Student: The target is a putative peroxiredoxin from unclassified Hydrogenobaculum.

Target sequence: MNILIVVTSNPFSKDFDSVYKLSKALVGKADVTIFLSGNGTYWLSYDMTKQFLDIGVKIIYCAHSARQRGIEESIKSQNFISSSSYDMFRKISEFDKVINFN

Starting minibinder: GELEKKEGILIVNINGTEYESDYTYYPEDGIAYFDFPISYPFSDSDAESIADVFVNIDEILDDKVKKLIINITKISDN

Modelled complex:
């Protein structure tokens, strides 16, 4: 089972902890990927975001959104996977469930 | 999971709290939408119960559903 969680809020919103708690509960039951777009790309410059990698979550981000926000040189891990919204849109068929945290 | 399906609505129980969630299925593309209202932010215990719902919901979906879109709707009436 492949689950995609889409996040567009910054890492200091209530979503950060909620997404972590949900992801932690899911990773033993499903393959979990987070797609960071819009203001979600600020997660990439936040030190705590690596905790998701530690529990086995894949993190993919919209390169365009990250570039627009000027955070590309501040990305805290090379294990965060750069992609485009177009490529993610094409890959969305690979996910059984898509969870939106707006 | 703690799920009950009624036409157009899923009844979801999260740690003793019942939520009515809108469920819409589009047979043309095999996509279903689940508008999941929840008290926010949720606890670790609620997250475990929510995860069980999301994993087990396939048992009650229409047979031809290929993809489920879950929209978290934050309830903040408290």
């Amino acid at each position: 089972m492949n689950i995609l969680i889409v996040v567009t809020s910054n890492p200091f919103s209530k979503d950060f902890d909620s997404v972590y708690k949900l992801s932690k509960a899911l990773v033993g039951k499903a393959d979990v990927t987070i797609f960071l777009s819009g203001n979600g790309t600020y997660w990439l410059s936040y030190d705590m975001t690596k905790q998701f990698l530690d529990i086995g979550v894949k993190i993919i981000y919209c390169a365009h959104s990250a570039r627009q926000r000027g955070i590309e040189e501040s990305i805290k891990s090379q294990n965060f996977i750069s992609s485009s919204s177009y490529d993610m849109f094409r890959k969305i068929s690979e996910f059984d469930k898509v969870i939106n945290f707006n | 999971g703690e799920l009950e399906k009624k036409e157009g609505i899923l009844i979801v129980n999260i740690n003793g709290t019942e939520y009515e969630s809108d469920y819409t299925y589009y047979p043309e593309d095999g996509i279903a939408y689940f508008d999941f209202p929840i008290s926010y932010p949720f606890s670790d215990s609620d997250a475990e119960s929510i995860a069980d719902v999301f994993v087990n919901i396939d048992e009650i979906l229409d047979d031809k559903v290929k993809k489920l879109i879950i929209n978290i709707t934050k309830i903040s009436d408290n």

All structures and binding effects here are model predictions, and experiments might show something different.

For the first step, what does Y40H+P41F+E48I do to the binder?

Tutor: It is predicted to be very harmful. Y40, on strand 3, had touched target K14, S18 and F101 and hydrogen-bonded to target D15 and S18. Loop residue P41 had met target K14, and E48 on helix 1 had paired with target K29. No replacement holds a steady contact, and the binder shifts, so the starting design remains the reference.

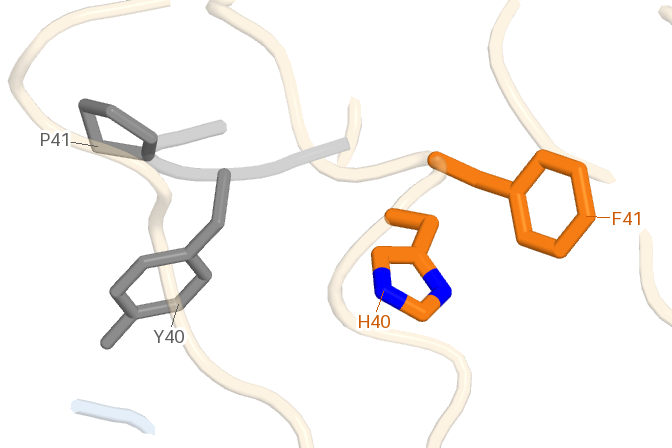
Y40H and P41F, with the old binder laid onto the new pose and no target residue near enough to draw; close-ups show old side chains gray, new ones orange and target residues blue. The close-ups each come from a single predicted structure, whose polar contacts are dashed; the discussion ignores those that don't recur across predictions.

Student: What about G30R+K67L+N78Q?

Tutor: This is predicted to be helpful, and becomes the reference. On strand 4, K67 had hydrogen-bonded to the backbone of target I92 and F95; leucine instead lies against target K97. Removing a positive charge beside that lysine may help, though R30 and Q78, with no steady target contact, could also contribute.

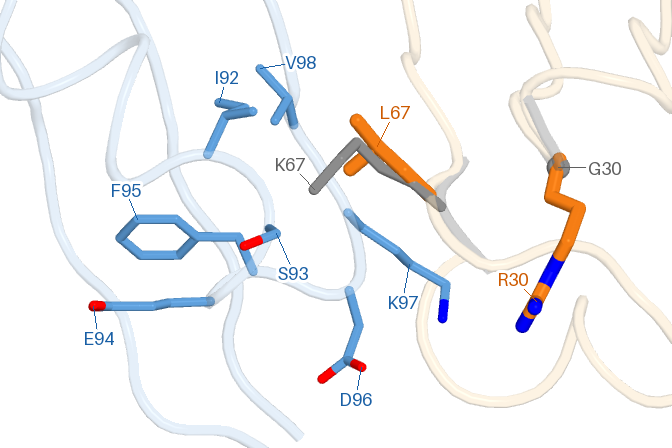
K67L and G30R, with target I92 through V98.

Student: Next, D46E+K74E+Q78N?

Tutor: The prediction is harmful. K74 on strand 4 loses its salt bridge to target D15, and the glutamate pairs with target K14 instead. Binder Y40 and P41 also lose contacts, which may matter more than the charge reversal. Positions 46 and 78 stay off the target.

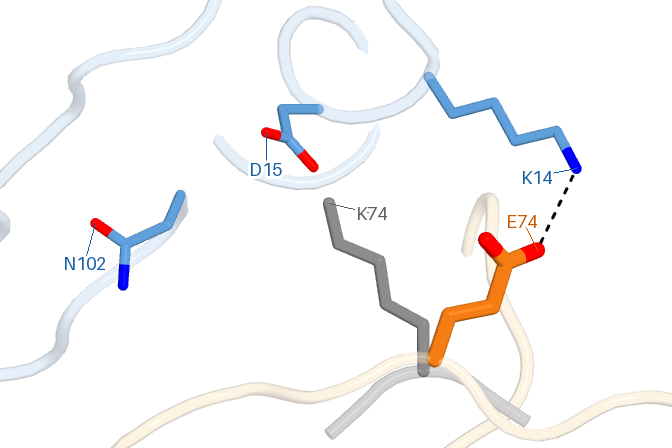
K74E, with target K14, D15 and N102.

Student: And Y40G+D58I+I70L?

Tutor: That is also predicted to be harmful. Glycine lacks the ring and hydroxyl that engaged target K14, D15, S18 and F101, and isoleucine cannot keep D58's salt bridge to target K97. Those losses are likelier causes than L70, which preserves the backbone bonds to target V98 and N100.

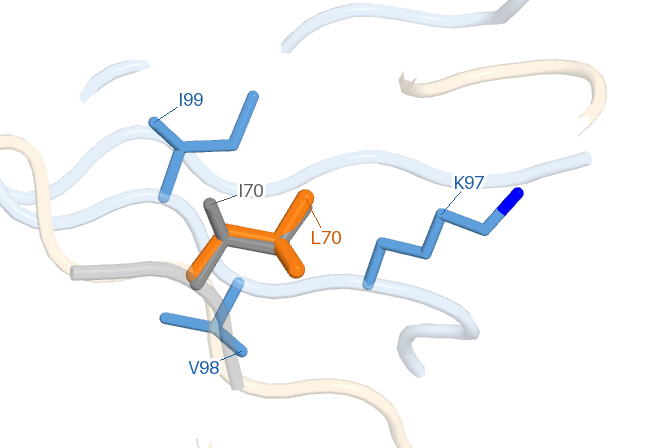
I70L, with target K97, V98 and I99.

Student: How does F42Y+A51R+I70V fare?

Tutor: It is predicted to be harmless, ranking about level, so the reference stays. In the loop, Y42 gives up phenylalanine's contact with target L22 but hydrogen-bonds to the backbone of target S18. R51 adds a bond to the backbone of target A25, and V70 still touches target I99. These gains may offset the lost salt bridges from binder E48 and D52 to target K29.

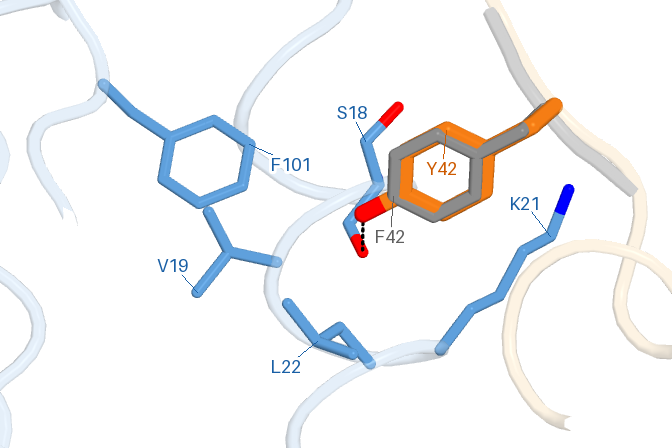
F42Y, with target S18, K21, L22 and F101.

Student: What happens with A47D+I50F+I72H?

Tutor: It is predicted to be very harmful, leaving no reliable placement for the binder. In the reference, helix residues A47 and I50 touch target K21 and L22, while I72 on strand 4 meets target I99 and F101. Adding charge, bulk and polarity around this greasy patch could disrupt it, but no single swap can be blamed.

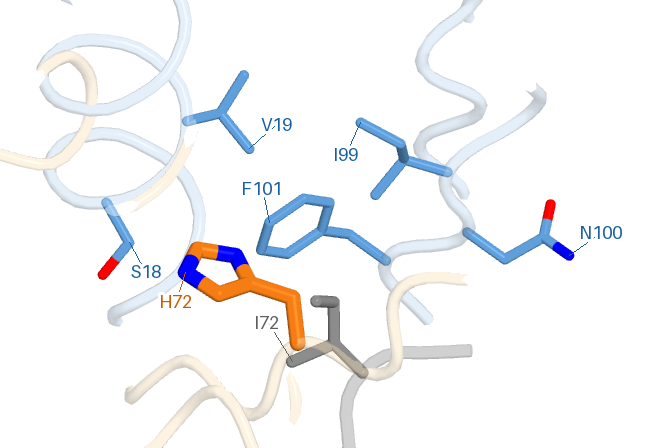
I72H laid onto the earlier design's pose, with target S18, I99 and F101.

Student: Then D52E+L67W+I69M?

Tutor: Very harmful, the predictions say. E52 keeps its charge but loses the salt bridge to target K29. W67 leaves target K97 for I92 and S93, and M69 leans more firmly on target V98. Binder L68 loses its backbone bond to target D96, suggesting that extra bulk loosens the pairing between binder and target strands.

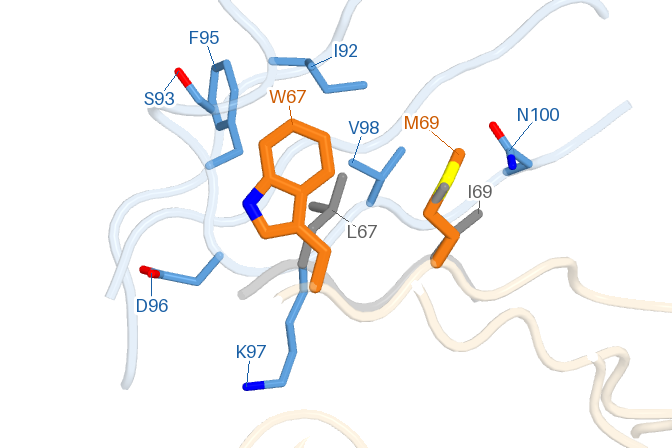
L67W and I69M, with target I92, S93, K97 and V98.

Student: What of F42L+I69Y+N71S?

Tutor: This too is predicted to be very harmful. L42 stays by target S18 but misses L22, and binder Y40 and P41 lose contacts. Y69 gains fuller contact with target V98 and N100, while S71 moves asparagine's hydrogen bond from target N100 to N102. Gains along the strand apparently cannot compensate for a weakened loop.

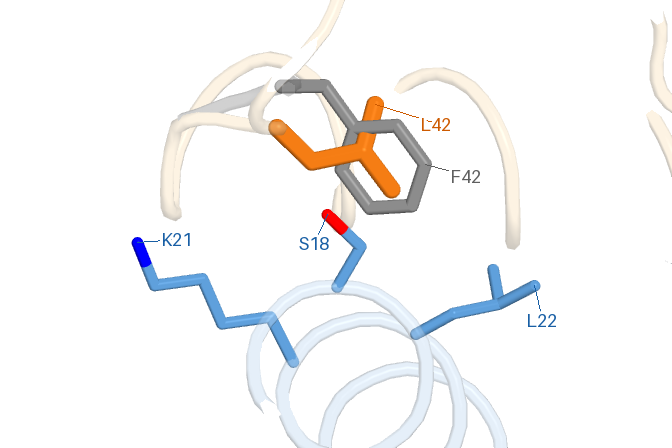
F42L, with target S18, K21 and L22.

Student: And E2P+F34L+I50A?

Tutor: That set is predicted to be helpful and is carried forward as the reference. Alanine only grazes target L22, where I50 had rested, but binder F54 now reaches that leucine. Binder F42 gains a backbone bond to target S18 as Y40 loses its bond there. A smaller residue may let the helix settle better, although P2 and L34, both off the target, could act through the fold.

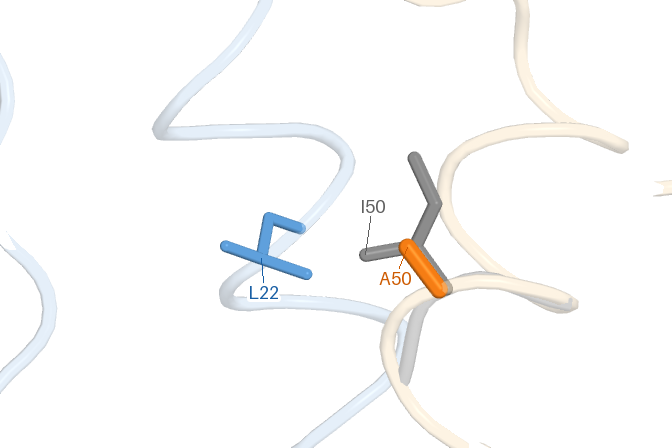
I50A, with target L22.

Student: What does Y25I+I60K+K74D do?

Tutor: It is predicted to be harmless, with no gain, so the reference is unchanged. D74 trades lysine's bonds to target D15 and N102 for a salt bridge to target K14; positions 25 and 60 make no steady contact. The binder's loop loses some packing while its helix gains contacts with target K97. Position 74 apparently can accommodate either charge.

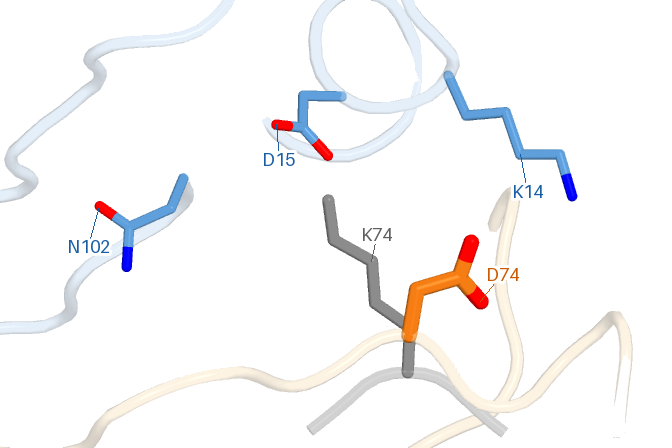
K74D, with target K14, D15 and N102.

Student: How about Y40L+A47W+A51I?

Tutor: The predicted effect is very harmful. W47 spreads from target K21 onto S18, L22 and F101, and I51 adds target L22. However, L40 cannot make tyrosine's hydrogen bond to target D15, and binder F42 loses target S18. The enlarged helix residues may be crowding out the loop.

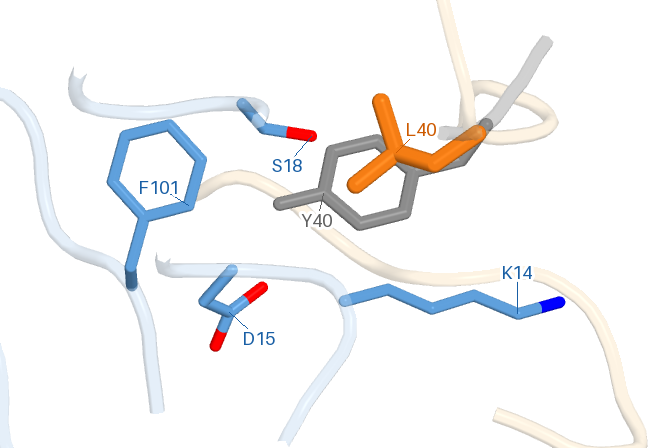
Y40L, with target K14, D15, S18 and F101.

Student: Next is D44Q+L68K+Q78W.

Tutor: It is predicted to be very harmful, and no dependable complex emerges. D44 had touched target K21, while Q78 had no steady partner. L68 had formed backbone bonds with target D96 and V98 and rested against target K97. A lysine there might repel that target lysine, though this is only an inference.

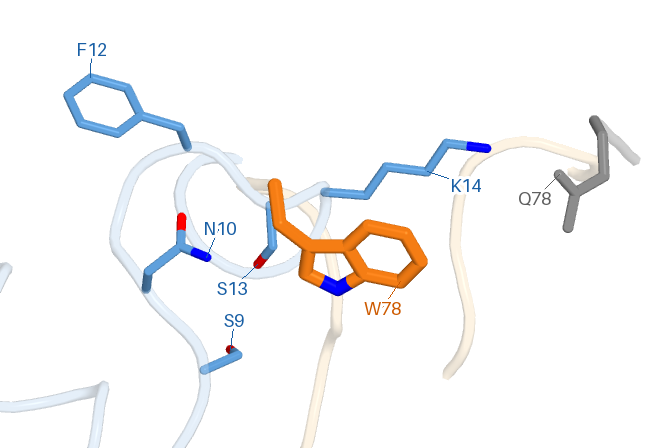
Q78W laid onto the earlier design's pose, with target S9, N10, F12, S13 and K14.

Student: What about F42W+F54Y+L67F?

Tutor: These swaps are predicted to be very harmful. W42 keeps target L22 but loses F101 and the backbone bond to target S18. Y54 retains target L22 and I99, though its hydroxyl may suit them poorly. F67 leaves target K97 for I92, F95, D96 and V98. Larger rings do not seem to fit better.

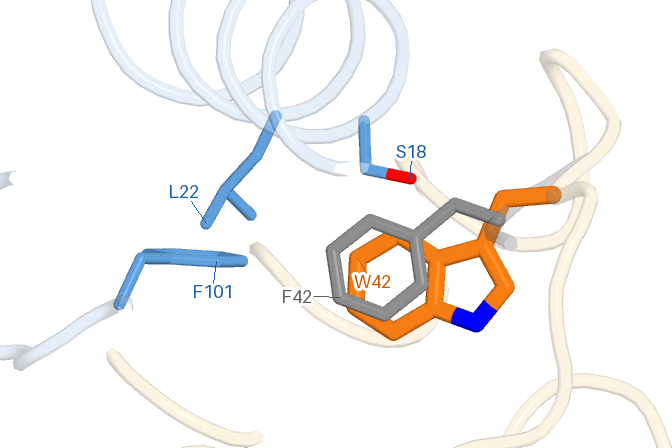
F42W, with target S18, L22 and F101.

Student: And P41D+F42T+L68E?

Tutor: Again, the prediction is very harmful. D41 moves from target K14 to S18 and K21, while T42 lacks the ring that covered target L22 and F101. E68 loses the backbone bonds to target D96 and V98. Both loop and strand seem to need their nonpolar side chains.

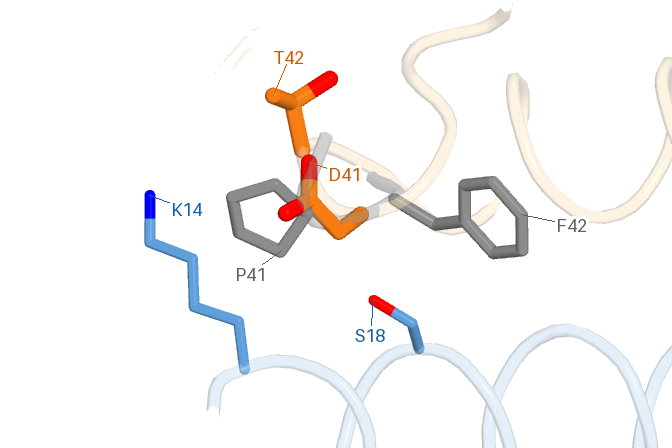
F42T and P41D, with the old binder laid onto the new pose beside target K14 and S18.

Student: How does E48Y+L67M+I70L do?

Tutor: It is predicted to be harmful. Y48 only brushes target A25, which glutamate had rested against, and M67 turns from target K97 toward I92 and S93. L70 keeps the strand pairing. Binder F42 loses target L22 and F101, a plausible cost, although the contacts do not reveal which swap causes it.

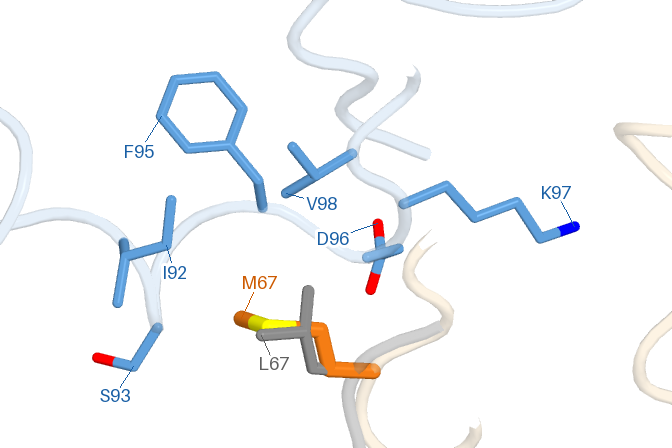
L67M, with target I92, S93 and K97.

Student: Then P41I+V55I+I70V?

Tutor: That is predicted to be harmful. I55 adds target L26 and a backbone bond to target K97, and V70 keeps isoleucine's contacts. But I41 leaves target K14 for S18, K21 and L22, while binder Y40 loses target D15 and S18. Proline's rigidity may be what positions the tyrosine.

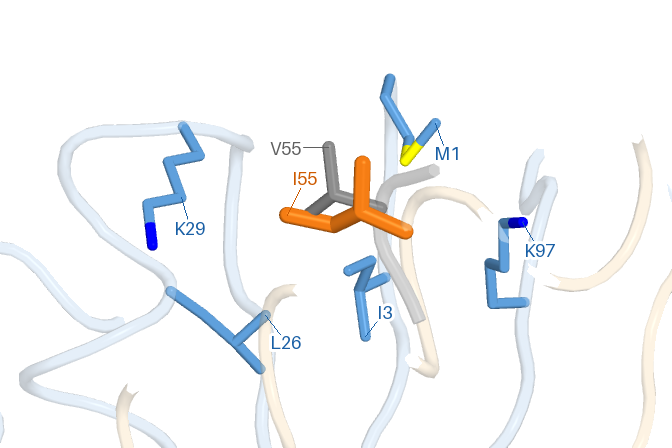
V55I, with target M1, L26, K29 and K97.

Student: What does D44N+A50T+L68H give?

Tutor: It is predicted to be very harmful, with the binder's position left uncertain. The swaps remove a negative charge near target K21, add a polar group by target L22 and replace the leucine beside target K97. Lysine, glutamate and histidine at binder position 68 all accompany large setbacks, hinting that it needs to be hydrophobic.

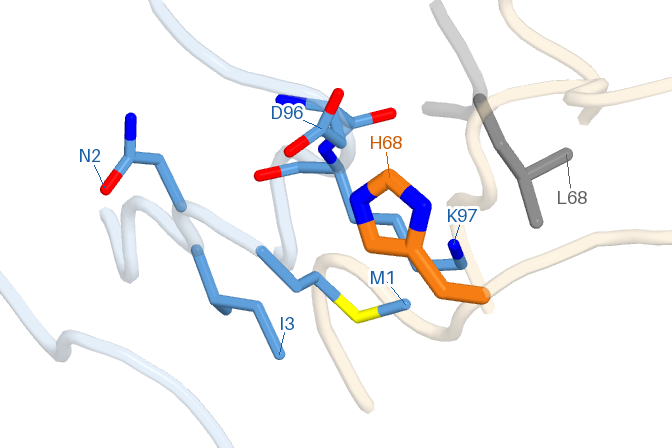
L68H laid onto the earlier design's pose, with target M1, I3, D96 and K97.

Student: And F42R+I69Y+I72V?

Tutor: This is predicted to be very harmful. R42 loses phenylalanine's hold on target S18, L22 and F101, probably because a charged chain suits that surface poorly, and binder Y40 loses target D15 and S18. Y69 gains contact with target V98, but the shorter V72 no longer reaches target I99.

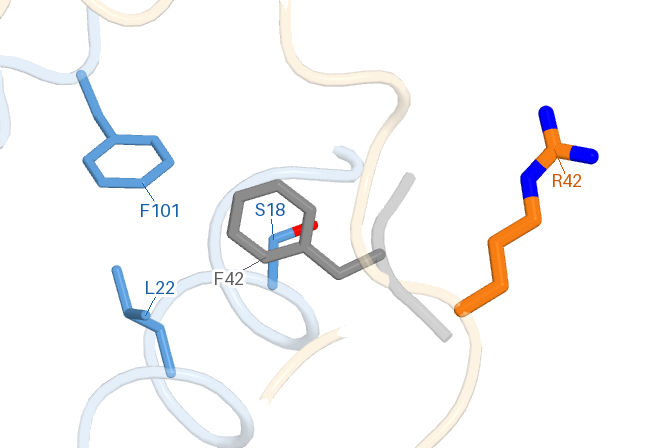
F42R, with target S18, L22 and F101.

Student: Which design is best overall?

Tutor: The one combining G30R+K67L+N78Q with E2P+F34L+I50A. It ranks far above the start and has a confidently predicted interface.

Final sequence: GPLEKKEGILIVNINGTEYESDYTYYPEDRIAYLDFPISYPFSDSDAESAADVFVNIDEILDDKVKLLIINITKISDQ

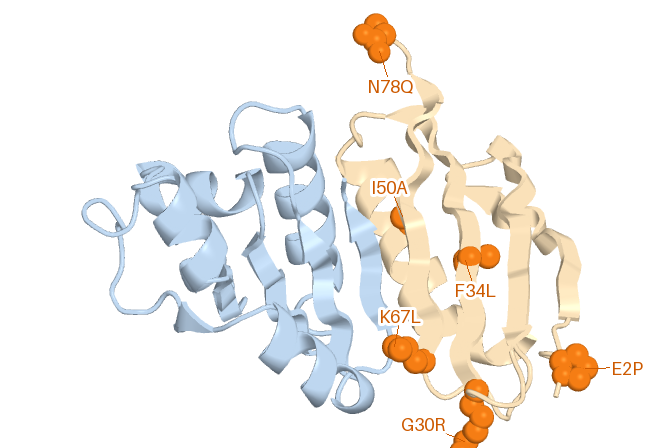
The whole final complex, with the target pale blue, the binder pale orange and side chains that differ from the start as orange spheres.

Student: So what does this target want from a binder?

Tutor: The predictions favor a binder strand, through L68, I70 and I72, that pairs with the backbone of target D96, V98 and N100 and offers aliphatic side chains to target K97, I99 and F101. They also favor binder Y40, P41 and F42 against target K14, D15, S18, L22 and F101: a hydrogen-bonding ring, a rigid proline and a modest aromatic.

On the binder's helix, the favored pattern is small residues at 47 and 50, F54 against target L22 and I99, and acidic D52 and D58 facing target K29 and K97. Leucine is favored at binder position 67, while 51, 70 and 74 allow some variation.

The predictions argue against replacing Y40 or P41, putting polar residues at 68, removing or greatly enlarging the ring at 42, and adding bulk at 67 or 69. Since the swaps always come in groups, each of these preferences is an inference.